Substitutions in a nanobody against aspartate 1-decarboxylase

Target, aspartate 1-decarboxylase: MRLKILRAKLHQATVTHAALNYHGSLTIDPELMAAVGLHPYEAVTVGNAATGLRGETYVIPGVPGQGQIELNGAMARLGTVGDRLIIMAFADLEPQELPGFKPRVVILDQHNRILEVIDSPPIERAWVDQTPLVDSLGLPSH

Starting nanobody, numbered sequentially along the chain: QVQLVESGGGLVQVGGSLRLSCVVSGSVSDIVPMGWYRQAPGKRREMVADITDDGVAFYAGSVKGRFTISRDNAKKTSYLQMNNVKPEDTGVYYCRLISSKIYWGQGTQVTVSS

In silico complex, binder last:
Amino acid sequence: MRLKILRAKLHQATVTHAALNYHGSLTIDPELMAAVGLHPYEAVTVGNAATGLRGETYVIPGVPGQGQIELNGAMARLGTVGDRLIIMAFADLEPQELPGFKPRVVILDQHNRILEVIDSPPIERAWVDQTPLVDSLGLPSH
Amino acid sequence: QVQLVESGGGLVQVGGSLRLSCVVSGSVSDIVPMGWYRQAPGKRREMVADITDDGVAFYAGSVKGRFTISRDNAKKTSYLQMNNVKPEDTGVYYCRLISSKIYWGQGTQVTVSS
């Protein structure tokens, strides 16, 4: 059984451009991509905090240091310049890969600079091995 | 406590090469994104290169094709190979690591002379 686990998040990314007639789906400043481990062409879920609209697309690196967050093509219908987005990538993990896993999450300011790094606690082995959720019925630990 | 120590800076002639190293010490248990940034006199600090935890590299347009970022996770070290250097490459080069927060090294000076 594989679980879809949050791997990367850019929180409150401000849209800098939206254009129906451009290639690609979401252009992101490579400094931000590197900070959370996003790869070119990786699939992401995008939420618009102002409207609640959501979409899926893939990412393209822009120019470093420009703070680019650009909605291209059909994604331009998701929001307008100045809207704040939540951009997430997920990993498909087996339960055995969960211990020690943590997402890479940053919060952006209105200029798409990193305002804060979220130090997410890694998934503890106790959640997986010692006290499974099913073990509310008393399964043995170690 | 995480500490970053840059080395390998110095004087280099135009068209020459340098290799910068950044060694991470302290309590960093996971493999994390690392990068190299520079600050020229009178200018803002700018990205030179960044590398993801799984080895995908990004470059500033001004250095693409001339510089190469790499990492050795076993040694907790990031490298910046600087080839065909230009006067515009003069500045203080900072190593950056993103873990529980953003960590910066103290910087190493690179001076390109004709």
């Amino acid at each position: 059984m594989r679980l879809k686990i949050l791997r990367a998040k850019l929180h409150q990314a401000t849209v800098t451009h939206a254009a129906l007639n451009y290639h690609g789906s979401l252009t992101i400043d490579p400094e931000l991509m590197a900070a959370v481990g996003l790869h070119p062409y990786e699939a992401v879920t995008v939420g618009n905090a102002a409207t609640g609209l959501r979409g899926e697309t893939y990412v393209i690196p822009g120019v470093p240091g420009q703070g680019q967050i650009e909605l291209n093509g059909a994604m331009a219908r998701l929001g307008t310049v100045g809207d704040r987005l939540i951009i997430m990538a997920f990993a498909d993990l087996e339960p055995q890969e969960l211990p020690g896993f943590k997402p890479r999450v940053v919060i952006l300011d209105q200029h798409n600079r990193i305002l804060e790094v979220i130090d997410s606690p890694p998934i503890e082995r106790a959640w997986v091995d010692q006290t499974p959720l099913v073990d509310s019925l008393g399964l043995p630990s170690h | 406590q995480v500490q970053l120590v840059e080395s390998g800076g110095g004087l280099v002639q135009v068209g020459g090469s340098l290799r910068l190293s950044c060694v991470v010490s302290g309590s960093v248990s996971d493999i994390v994104p690392m990068g190299w940034y520079r600050q020229a006199p009178g200018k803002r600090r700018e990205m030179v290169a960044d590398i993801t935890d799984d080895g995908v590299a990004f470059y500033a347009g001004s250095v693409k094709g001339r510089f190469t970022i790499s990492r050795d996770n076993a040694k907790k070290t990031s490298y910046l190979q600087m080839n065909n250097v230009k006067p515009e490459d003069t500045g203080v080069y900072y190593c950056r690591l993103i873990s529980s927060k953003i960590y910066w090294g103290q910087g190493t000076q690179v001076t390109v002379s004709s």

All structures and binding effects here were computed rather than measured, and could be mistaken.

With D30N/Y59D/S100F, predicted binding went down sharply from that of the starting design, the first template. In CDR1, D30 had formed salt bridges with target K102 and R104. CDR2 residue Y59 had grazed target P64, and CDR3 residue S100 had rested against target D119. The mutant had no reliable pose, so no one substitution could be blamed.

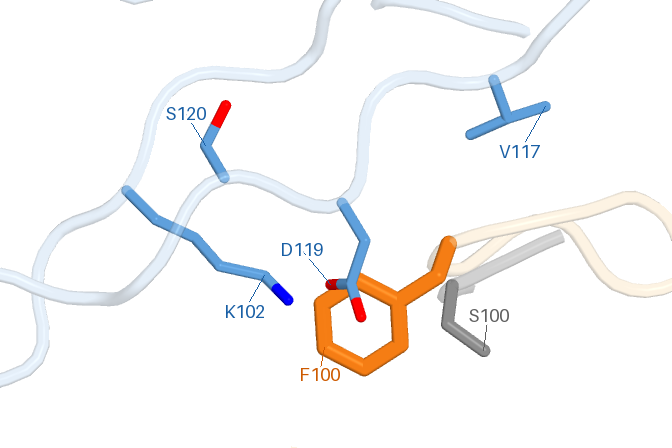
S100F overlaid on the template pose near target K102, V117 and D119, with the old side chain gray, the new one orange and target residues blue. These views use one predicted model apiece and draw its polar contacts as dashes; some don't hold up in repeat predictions, and the text doesn't count them.

Binding-wise, the D30Q/Y59H mutant was predicted to be impaired. Uncharged Q30 only brushed target K102 and R104, and H59 made no lasting contact. Losing the salt bridges may have mattered in this pose, though position 59 changed too.

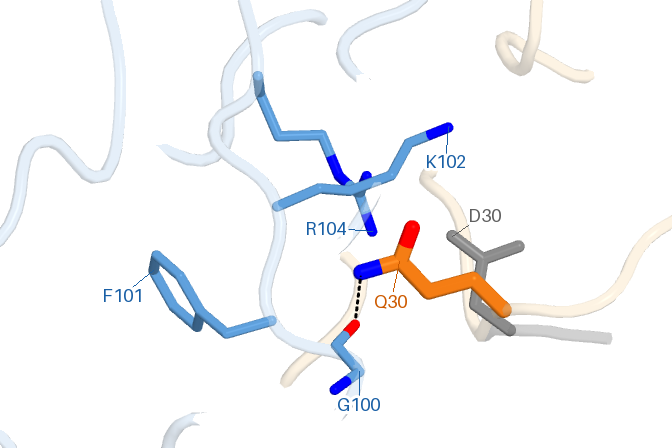
D30Q beside target K102 and R104.

The binder with D30S/V32L/D53R was predicted to underperform the template badly, and found no dependable pose. Both aspartates had paired with target R104, which V32 in CDR1 touched lightly. Removing two negative charges and adding a positive one in CDR2 could have turned attraction into repulsion.

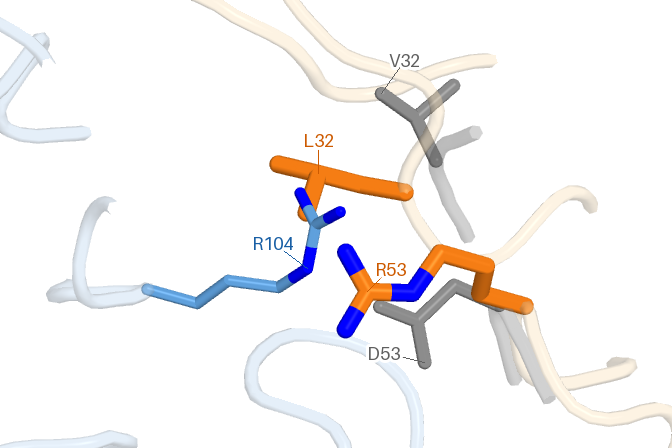
D53R and V32L overlaid on the template pose beside target R104.

The modelled interaction of I31A/V32R/Y59A lost much of its strength against the template. I31 in CDR1 had made a backbone hydrogen bond to target R104. A second arginine near that residue may have been unfavorable, but with no trustworthy pose, this remained a guess.

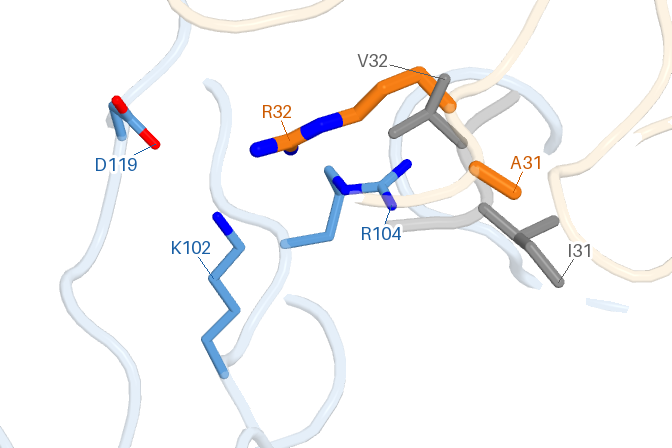
V32R and I31A near target K102, R104 and D119.

With T52Q/Y59F/S100L, expected binding fell steeply. T52 in CDR2 had sat against target G37, where a longer glutamine might not have fitted. The mutant also removed the hydroxyls at binder positions 59 and 100, and its placement was too uncertain to separate these effects.

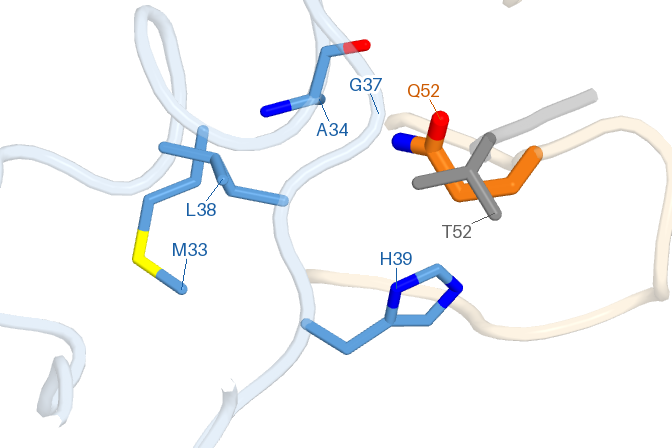
T52Q overlaid on the template pose near target A34, G37 and H39.

For P33Q/D54N/S100Q, predicted binding was severely impaired. P33 in CDR1 had leaned on target R104, while D54 in CDR2 had contacted and hydrogen-bonded to target H39. Three neutral amides gave no convincing pose, leaving the cause unresolved.

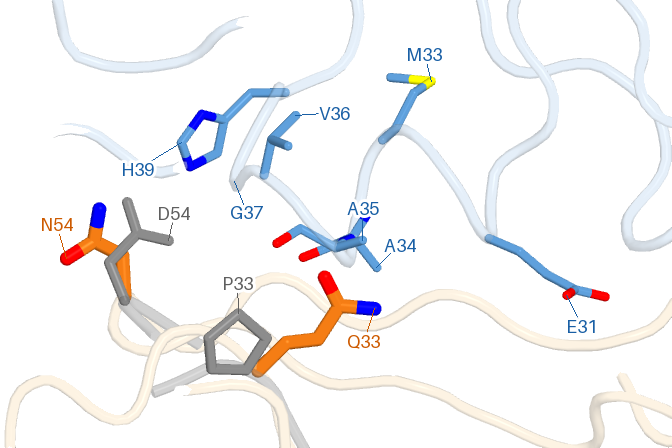
P33Q and D54N overlaid on the template pose near target A34, A35 and H39.

The binder carrying P33Y/S99F fell far short of the template in the predictions. It put aromatic rings in place of the proline against target R104 and a CDR3 serine that skimmed target V117. The rings may have been hard to accommodate, although there was no credible pose to show this.

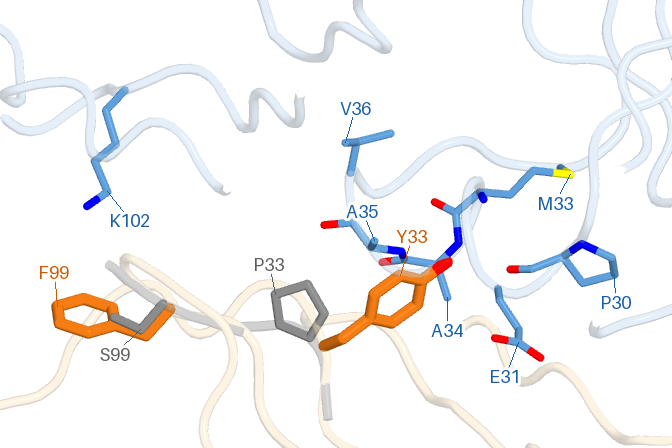
P33Y and S99F overlaid on the template pose near target E31, A34, A35 and K102.

The predicted interaction of D30S/P33M/A57T gained strength, and this mutant became the template. The pose shifted. S30 gave up the salt bridges, M33 lay against helical target A35 instead of R104, and position 57 in CDR2 still had no persistent contact. Binder V32 also reached A35, while binder D50 moved from target A34 to E31, despite their like charges. The I31 hydrogen bond and the packing of framework Y37 on target E31 disappeared. Flexible, nonpolar methionine plausibly suited the small alanine, but it was never tested alone.

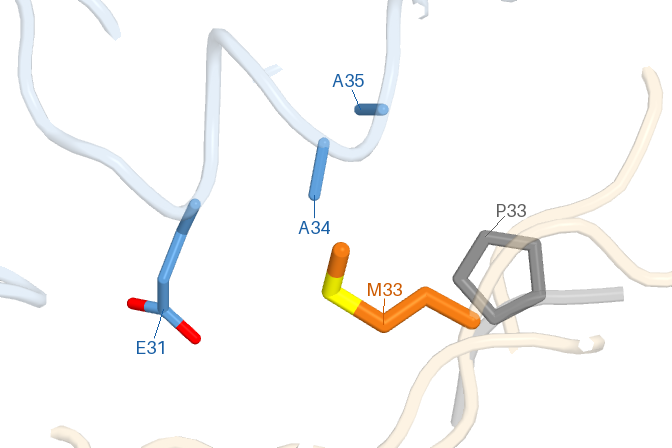
P33M near target E31, A34 and A35, with the old binder overlaid on the new pose.

With F58E/S99F, computed binding dropped a long way, and no reliable pose emerged. F58 in CDR2 had covered target P30, E31, A34 and P64. Glutamate would bring a negative charge to a largely nonpolar patch already holding one, though F99 could also have contributed.

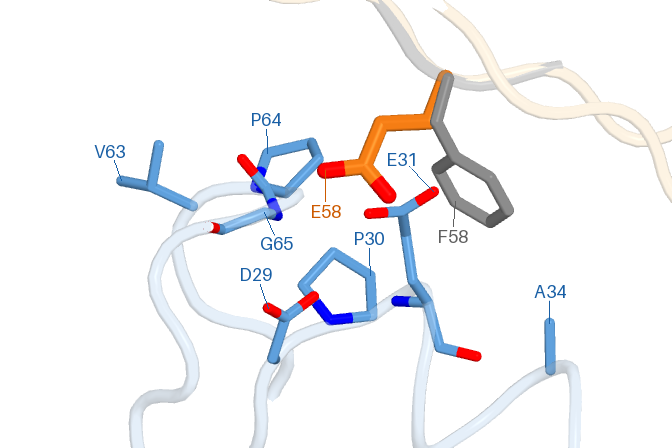
F58E overlaid on the template pose near target P30, E31, A34 and P64.

In modelled binding, F58Y/I98N/S100G was heavily impaired and could not be placed with confidence. In CDR3, I98 had contacted target I114, and S100 had made a backbone-to-backbone hydrogen bond with target V117. Added polarity at binder positions 58 and 98 may have spoiled nonpolar packing, and glycine may have loosened the loop.

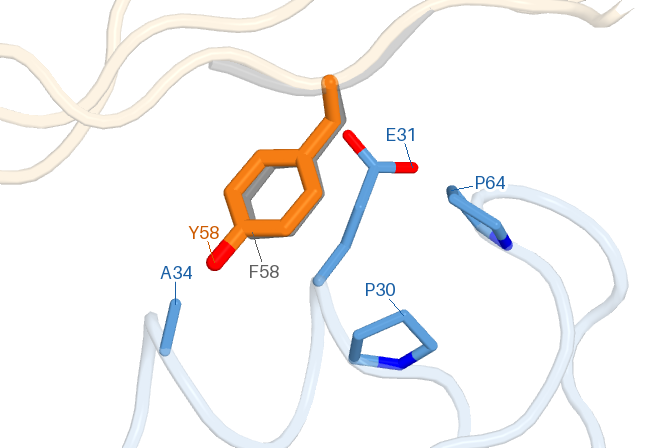
F58Y overlaid on the template pose near target P30, E31, A34 and P64.

The T52M/S100I binder was expected to underperform the template. M52 settled against target A34, which threonine had only grazed. I100 contacted target D119 but lost the backbone bond to V117. Trading that bond for a hydrocarbon beside a carboxylate may have outweighed the extra packing.

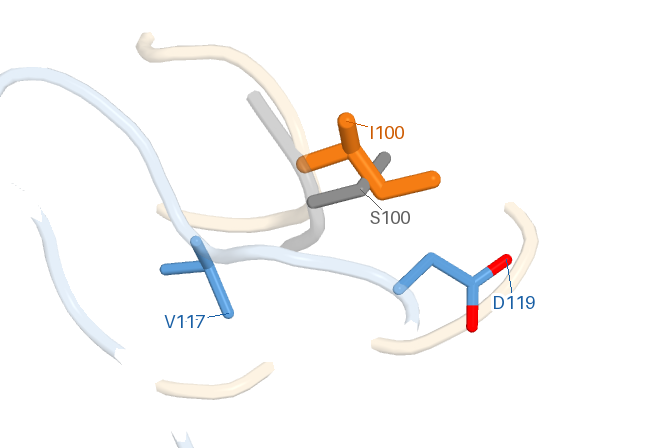
S100I beside target V117 and D119.

The interaction made by V56L/S100R was predicted to gain strength, and both substitutions entered the template. R100 kept the backbone bond to target V117, while its side chain lay along target D119 and formed a salt bridge with it. Binder M33 lost its contact with target A35. Neither valine nor leucine at CDR2 position 56 touched the target consistently, so the charge pair was the likelier explanation, though an unproven one.

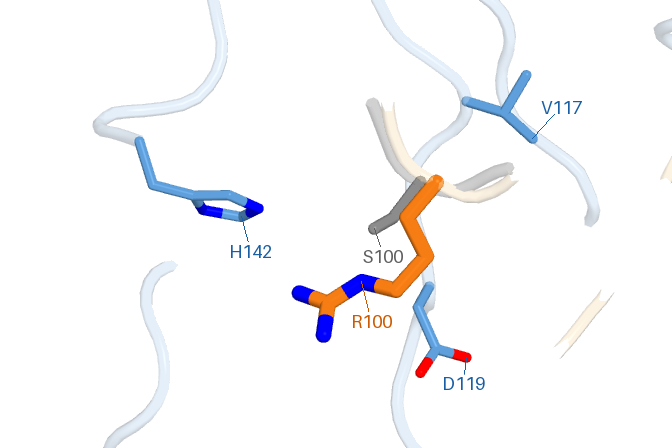
S100R near target V117, D119 and H142.

With F58L alone, predicted binding went up, giving a new template. Leucine kept the contacts with target P30 and E31 but released A34 and P64. Target E31 gained a hydrogen bond from binder Y37 and a salt bridge from CDR3 residue R96. Binder V32 met target R104, while R100 stopped packing against target D119. The smaller nonpolar side chain may have let the binder settle closer around E31.

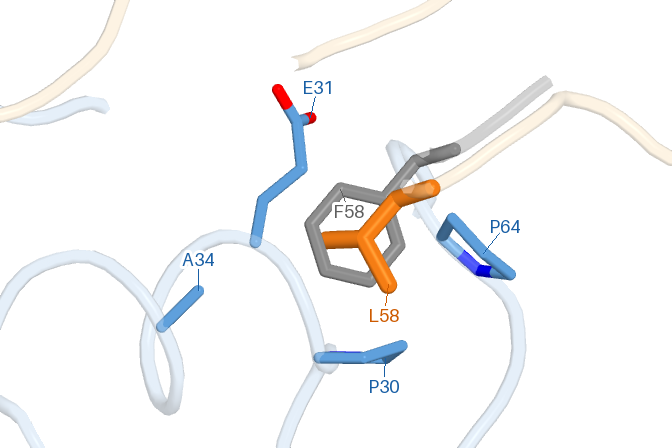
F58L near target P30, E31, A34 and P64.

Binding of the I102F mutant was computed to be greatly impaired. This CDR3 position kept its contact with target I114 and added L115, and binder R100 again packed against target D119. These gains did not explain the result, although the ring may have fitted less comfortably than isoleucine.

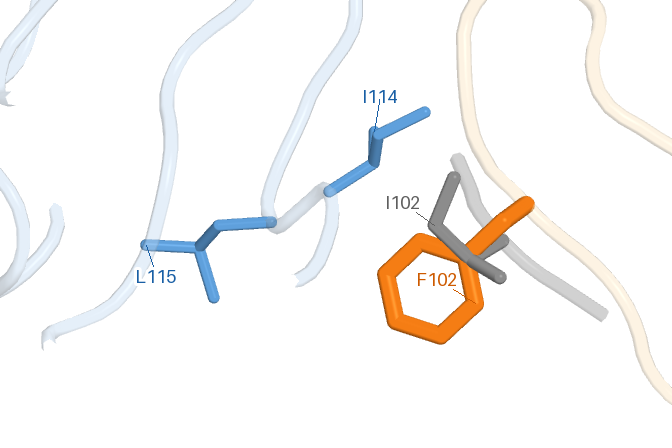
I102F beside target I114 and L115.

The binder with D53E/R100K roughly matched the template in the predictions and was not carried forward. D53 had only brushed target R104, and E53 had no stable contact. K100 preserved the backbone bond to target V117 and rested against D119. Both substitutions conserved charge, which probably explained the small effect.

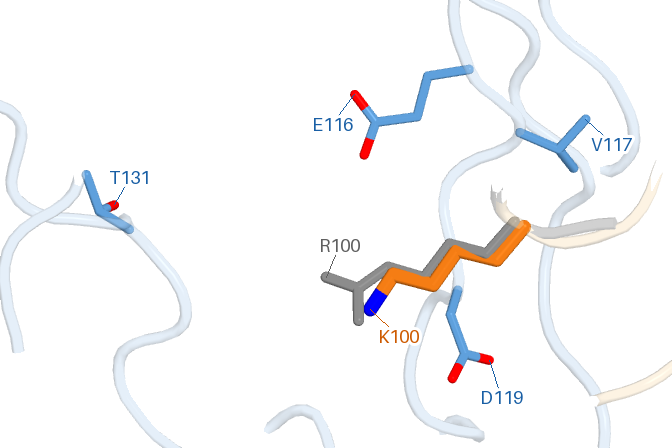
R100K near target E116, V117 and D119.

The best design combined D30S/P33M/V56L/A57T/F58L/S100R. It had a confidently modelled interface and was predicted to bind far better than the start.

Its sequence was: QVQLVESGGGLVQVGGSLRLSCVVSGSVSSIVMMGWYRQAPGKRREMVADITDDGLTLYAGSVKGRFTISRDNAKKTSYLQMNNVKPEDTGVYYCRLISRKIYWGQGTQVTVSS

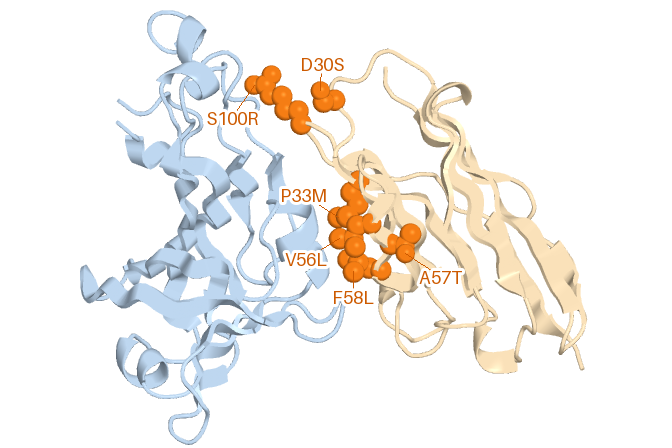
The final complex, with the target pale blue, the binder pale orange and side chains that differ from the start as orange spheres.

The predictions favored a binder that surrounded target E31 with a hydrogen-bonding tyrosine at position 37 and an arginine at 96, with D50 tolerated nearby. They also favored nonpolar side chains of moderate size. In the final model, binder L58 met target P30 and E31, and framework M47 met target E31, P64 and G65. Binder V32 and M33 covered target A35, with V32 also reaching R104 and V117, and binder I102 lay against target I114.

At binder position 100, the models preferred a backbone bond to target V117 and a long, positive side chain near D119. Lysine appeared to serve about as well as arginine, and the salt bridge was not a firm feature of the final model. The original D30 salt bridges were dispensable once the pose shifted.

The clearest things to avoid were phenylalanine at binder position 102 and, less severely, at 58, where leucine did better. Evidence against polar residues at 58 and 98, aromatic rings at 33 and 99, and arginines facing target R104 was weaker, because those substitutions came only in combination with others.